The target is arsenate reductase from Shewanella.

Target sequence: MTFHDFREDGLDKDQLTSWVAMAGWETLFNKRSTSFRNLSDADKSNIDQDKAIELMLAHPTLIKRPVLVAADKVYVGFKEAEYQAWFSL

Starting minibinder sequence: SPNRVRLLRMIRDPETGLPVLIVLRVPSGTEFSIIPLDPRESAEHRASARRVDRFVRRLLRAQ

Predicted complex (target, then binder):
């Protein structure tokens, strides 16, 4: 339990579920992370939306980042031009 | 002022000093949360968080 005050002050299951609804679990799920590589073969198999949510809650480093979030939209990844466009700058 | 980006919250990883949550208010009044890559995960994640941090610092200075 290192950085994630997500359950109290930040990301929690309701927030993650909302992000998945807006962006799709495959967009959020980071198969290139160390956390994914360290999962068992059983955990890596047959991942669907519900399993992805549970895995990301248990291992928040599975979530692709950065995530840019407003009330009704989510952008995954980082490009300065995209951030400027979203900010209307 | 309503015509600039304002920093509402910044949470940094105490070990690396890199951001783990940034909340901004943009000129439209919309609040955005930026959740960078976990800097403790890898050097690649730290580099990514540094890029986000530099971008945000530039935005705030440009005001």
């Amino acid at each position: 339990m290192t950085f994630h005050d997500f359950r109290e002050d930040g990301l929690d299951k309701d927030q993650l579920t909302s992000w998945v609804a807006m962006a799709g679990w495959e967009t959020l799920f980071n198969k290139r992370s160390t956390s994914f590589r360290n999962l068992s073969d059983a955990d890596k198999s047959n991942i669907d939306q519900d399993k992805a949510i549970e895995l990301m809650l248990a291992h928040p480093t599975l979530i692709k980042r950065p995530v840019l979030v407003a009330a009704d939209k989510v952008y995954v990844g980082f490009k300065e031009a995209e951030y400027q466009a979203w900010f209307s700058l | 002022s309503p015509n600039r980006v304002r920093l509402l919250r910044m949470i940094r990883d105490p070990e690396t000093g890199l951001p783990v949550l940034i909340v901004l208010r943009v000129p439209s009044g919309t609040e955005f949360s930026i959740i960078p890559l976990d800097p403790r995960e890898s050097a690649e994640h730290r580099a990514s968080a540094r890029r986000v941090d530099r971008f945000v610092r530039r935005l705030l200075r440009a005001q």

All structures and outcomes here are computed, so statements about binding describe how good an interface is predicted to be, not anything measured in an experiment.

What does S33R do to the starting design?

Predicted affinity stays about the same, and the starting design remains the template, the best design so far. Binder S33 lies in the third strand and forms a backbone-to-backbone hydrogen bond with target V69. Arginine keeps that bond and adds no steady contact, which suggests that this position works through its main chain.

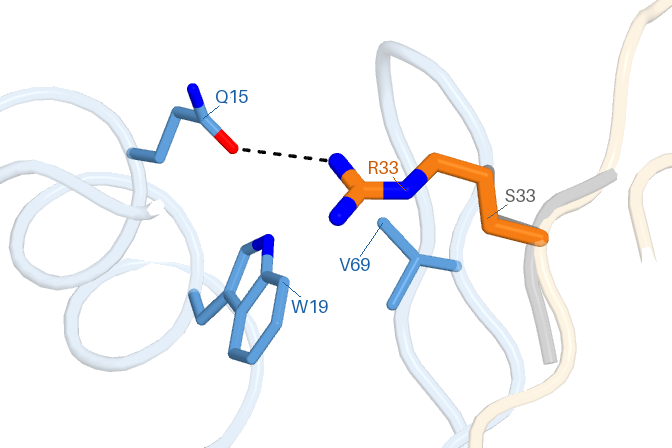
S33R with target Q15, W19 and V69, showing the old side chain in gray, the new one in orange and target residues in blue. Here and below, any dashes link polar atoms that lie close in one sampled model; a bond that most other predictions lack is treated as absent in the text.

How does the design fare with S48T, in the binder's helix?

Predicted affinity increases, and S48T is carried forward in a new template. Serine only grazes target P66, whereas threonine rests against it. Threonine keeps the hydroxyl and adds a methyl group, which probably gives the nonpolar proline ring a better surface to meet.

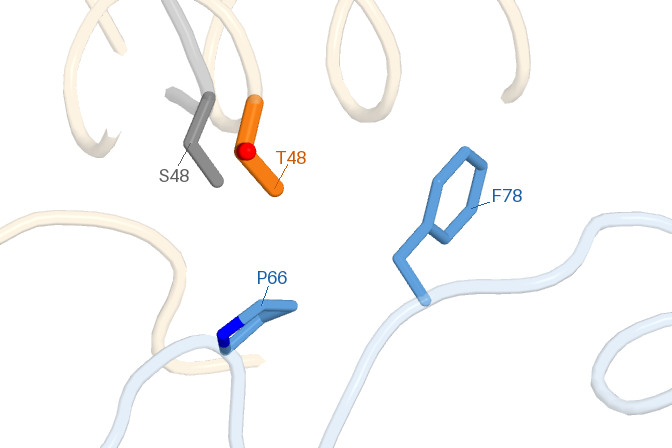
S48T with target P66 and F78.

What happens with L59G, farther along that helix?

Predicted affinity decreases sharply, so the template keeps L59. The leucine lies against target F87 and L89, while glycine has no lasting contact with the target. Binder P27 also loses target L89 and binder V52 loses target P66, although binder F55 now reaches target F87. Removing the side chain likely uncovers a hydrophobic patch, and glycine may also loosen the helix.

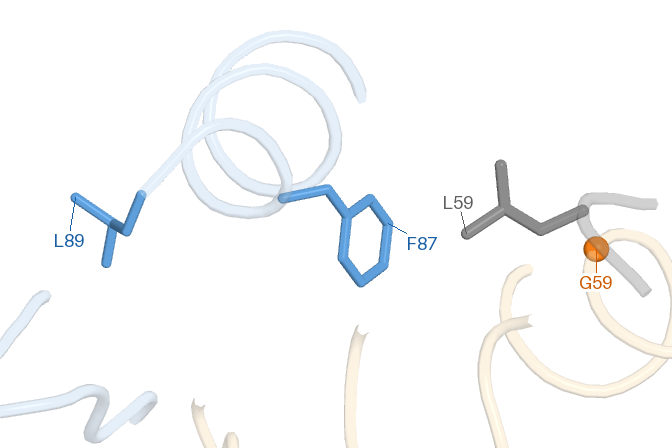
L59G with target F87 and L89.

What about L37G, in the loop after the binder's third strand?

This substitution increases predicted affinity, and the template now carries both S48T and L37G. Leucine and glycine each make only glancing contact with target R65, so the contacts do not explain the gain. The loop may simply sit more comfortably without a bulky side chain that has little to do.

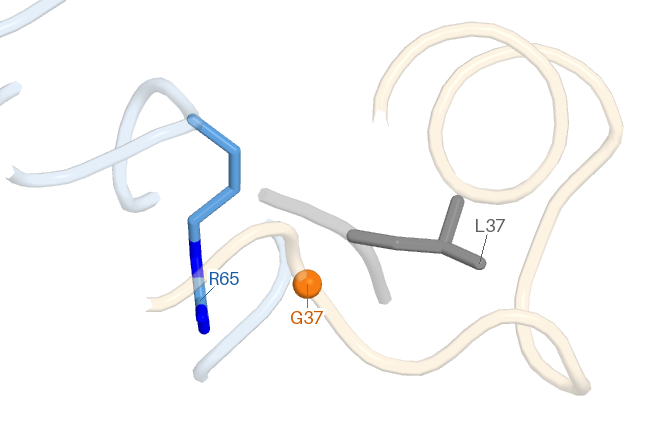
L37G with target R65.

Does D53E make a difference?

Predicted affinity holds steady, and the template is unchanged. Neither aspartate nor glutamate at this position in the binder's helix has a stable contact with the target, so a longer side chain with the same charge has little to act on. Elsewhere, binder R40 comes near the likewise positive target R7, at no evident cost.

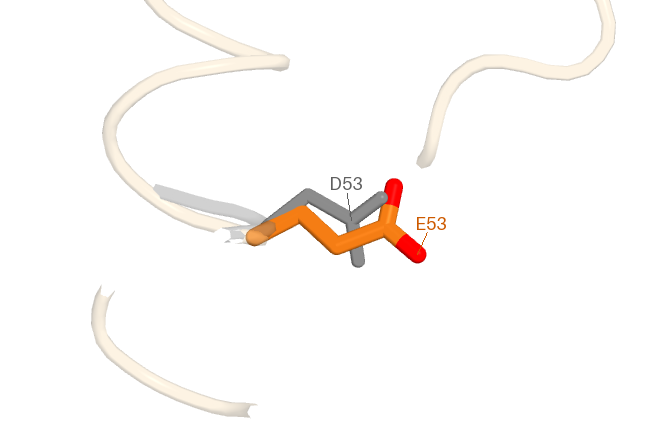
D53E, with no target residue near enough to be drawn.

How does F55Y compare with the template?

The two are about level in predicted affinity, so F55 stays. From the binder's helix, phenylalanine contacts target F78, E80, Y83 and Q84. Tyrosine keeps the packing with F78, E80 and Y83 and hydrogen-bonds to Q84, while binder T48 picks up target R65. The site appears to accept either ring, and the new hydrogen bond may only replace one made with water.

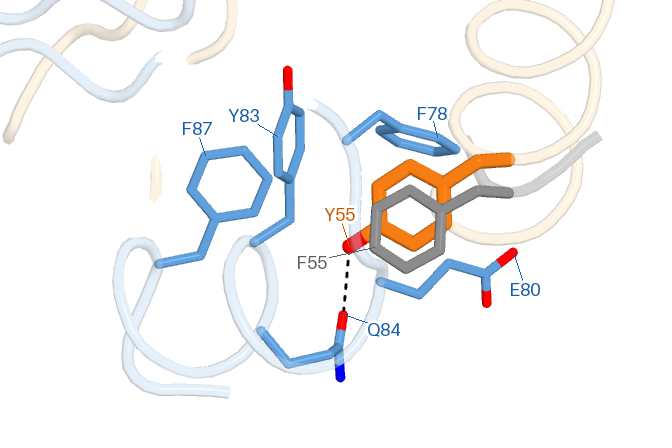
F55Y with target F78, E80, Y83, Q84 and F87.

What comes of reversing a charge with R9D?

There is no clear change in predicted affinity, and the substitution is not kept. Position 9, in the binder's first strand, has no steady hold on the target with either charge. Binder I11 gains contact with target M1 and F3, and binder L21 with target F6, but these additions near the target's N-terminus bring no net benefit.

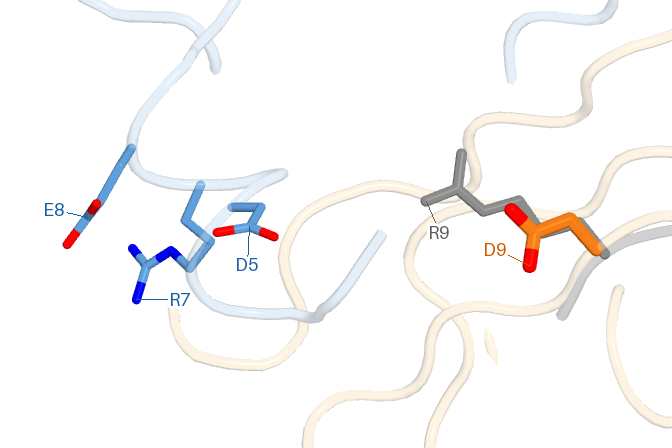
R9D with target D5, R7 and E8.

What is the effect of H45A?

Predicted affinity is essentially unaffected, and the template retains H45. This histidine in the binder's helix leans on target T61 and R65, and alanine gives up both. Binder V52 also loses target P66, while binder I11 meets target H4 and binder D38 forms a salt bridge with target R7. Either the histidine contributes little or the new contacts make up for its loss.

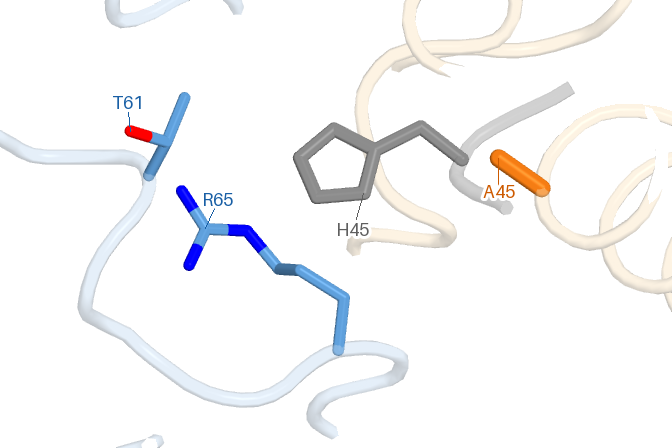
H45A with target T61 and R65.

Does it matter if E41Q removes a charge from the binder's loop?

Predicted affinity remains much as it was, so E41 stays. Glutamate and glutamine both sit against target T61, and binder T48 gains contact with target R65. The two side chains are similar in shape, and the contact with T61 does not seem to need a negative charge.

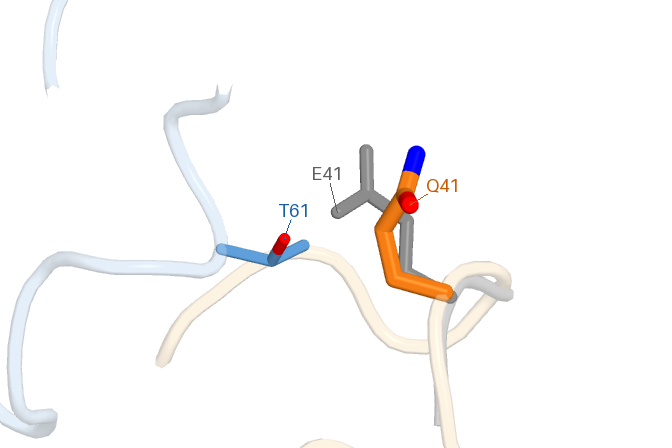
E41Q with target T61.

What does F32L do in the binder's third strand?

It decreases predicted affinity, and the template keeps F32. Leucine touches the same hydrophobic target residues as phenylalanine: L68, A70, W86 and F87. However, binder V5, P27 and L59 all lose their packing with target L89. A new backbone hydrogen bond from binder S28 to target L89 and a contact between binder I34 and target L68 do not compensate. The larger, flat ring probably fills this site better and helps keep the neighboring residues in place.

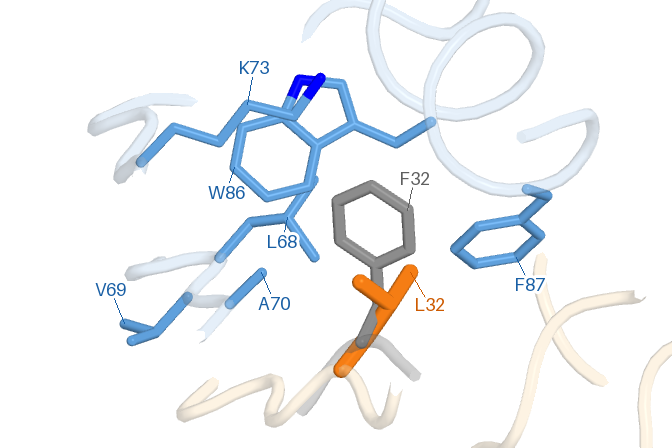
F32L with target L68, A70, W86 and F87 among the residues drawn.

And I35V, in the same strand?

Predicted affinity hardly moves, so I35 remains. Both residues contact target W19 and share a backbone hydrogen bond with target V67, and binder T48 additionally reaches target R65. Valine, like isoleucine, is beta-branched and well suited to a strand, and it appears large enough to do the same job.

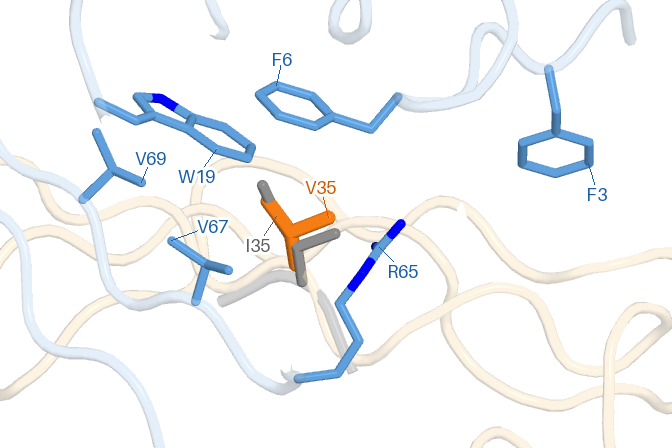
I35V with nearby target residues, including W19, R65 and V67.

How does the binder respond to G37P?

Its predicted affinity is about the same, and the template keeps glycine. Where glycine just brushes target R65, proline lies against both R65 and P66, without any gain to show for it. Since a rigid proline does as well, flexibility alone is unlikely to explain why glycine outperforms leucine in this loop.

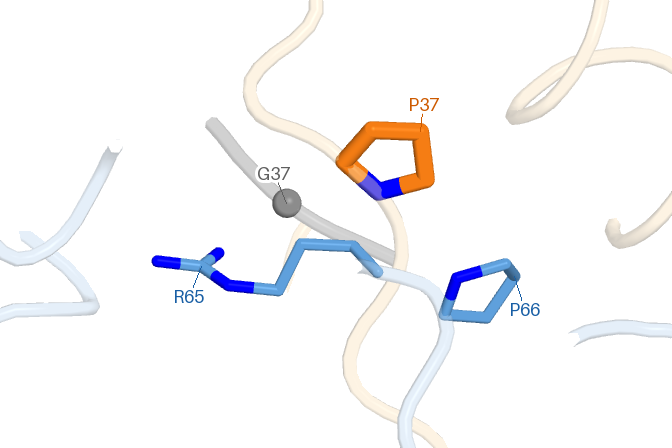
G37P with target R65 and P66.

What follows from I11E, in the binder's first strand?

The design matches the template in predicted affinity and is not carried forward. Isoleucine has no consistent target contact, and glutamate only skims target R7, while binder T48 gains target R65. The opposite charges of binder E11 and target R7 could attract, but the encounter seems too marginal to count.

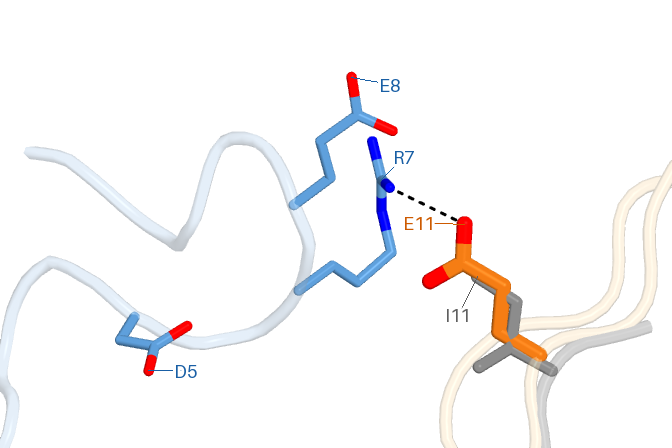
I11E with target D5, R7 and E8.

What does S33R do now that the template carries S48T and L37G?

Again predicted affinity is left about where it was, and S33 stays. Serine and arginine make the same backbone hydrogen bond with target V69. Seeing this in two backgrounds strengthens the inference that strand pairing matters more here than the side chain.

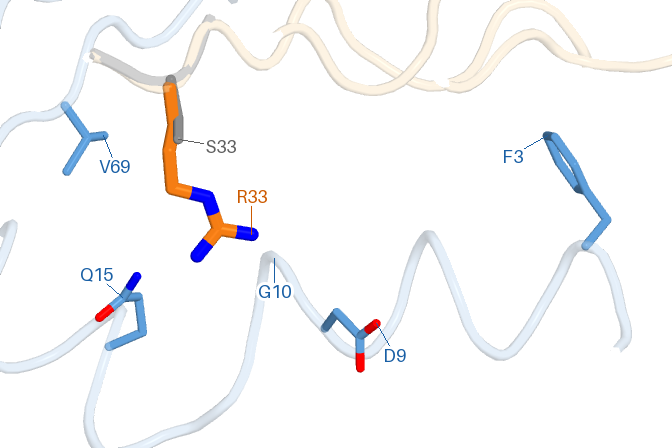
S33R with target F3, D9, G10, Q15 and V69.

How does F55M turn out?

Predicted affinity decreases, so the template holds on to F55. Methionine still meets target F78, E80 and Y83, and trades Q84 for F87. Binder E41 loses target T61 and binder L59 loses target L89, while binder I34 and T48 gain target L68 and R65, respectively. Given that tyrosine is tolerated, this aromatic part of the target seems to prefer a broad, rigid ring to a flexible hydrophobic chain.

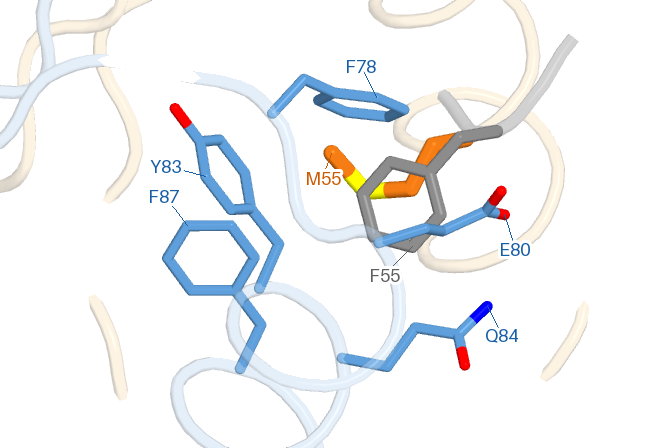
F55M with target F78, E80, Y83, Q84 and F87.

What is the result of G37K?

The result is a decrease in predicted affinity, and glycine stays. Lysine turns a faint contact with target R65 into packing against R65 and P66, but binder V52 loses P66. Proline reaches the same target residues without penalty, so lysine's length, or its positive charge beside R65, is the likelier cause. Together with the leucine result, this points to a preference for compact residues in this loop position.

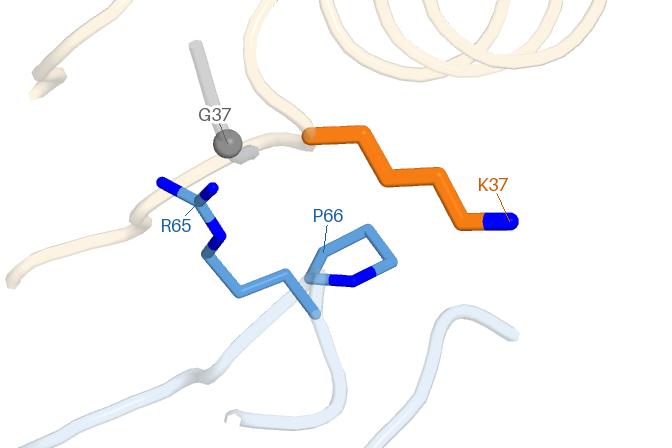
G37K with target R65 and P66.

Does R9Y change anything?

Predicted affinity shows no real shift, and the template keeps R9. Like arginine, tyrosine finds no steady partner on the target. Binder D13 forms a salt bridge with target R7 and binder L21 meets target F3, while binder R40 brings a like charge close to target R7. These effects may cancel, or may all be too peripheral to matter.

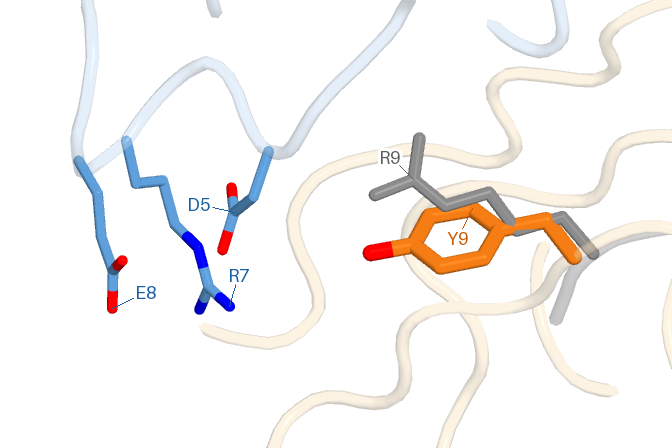
R9Y with target D5, R7 and E8.

Which design is best overall?

It is the template carrying S48T and L37G. Its predicted affinity is far higher than that of the starting design, and its interface is modelled with confidence.

Final sequence: SPNRVRLLRMIRDPETGLPVLIVLRVPSGTEFSIIPGDPRESAEHRATARRVDRFVRRLLRAQ

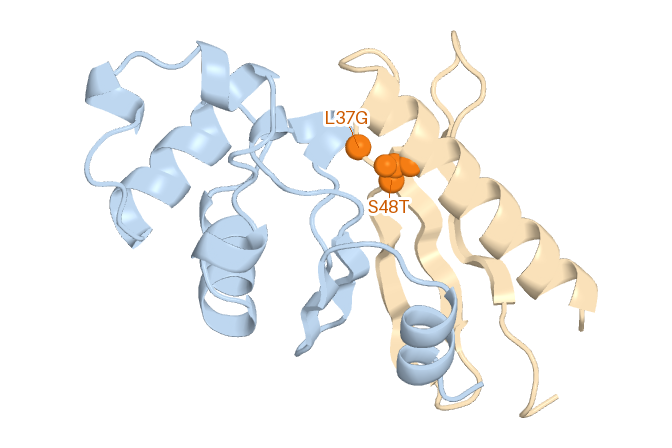
The final complex, with the target in pale blue, the binder in pale orange and the L37G and S48T substitutions as orange spheres.

What does this target want from a binder?

The predictions favor large nonpolar side chains over the target's hydrophobic surface. Binder position 32 does better with phenylalanine than leucine against target L68, A70, W86 and F87. Position 55 favors an aromatic ring, phenylalanine or tyrosine, beside target F78 and Y83. Position 59 favors leucine over glycine against target F87 and L89, a patch also covered by binder V5, L24, V26 and P27, which are not varied here.

The modelled interface also pairs the backbone of binder positions 33 and 35 with target V69 and V67, accepting serine or arginine at 33 and isoleucine or valine at 35. Near target R65 and P66, the predictions favor threonine at binder position 48 and a compact glycine or proline at 37. Binder I34 on target Y83, binder R51 and V52 on target F78, and a salt bridge from binder R58 to target E80 extend the interface, though their individual worth is untested.

The predictions argue against shrinking binder F32 or L59, removing the ring at 55, or placing a long side chain such as leucine or lysine at 37. The substitutions tried at binder positions 9, 11, 41, 45 and 53 make little difference, and designs with extra contacts near the target's N-terminus show no increase in predicted affinity.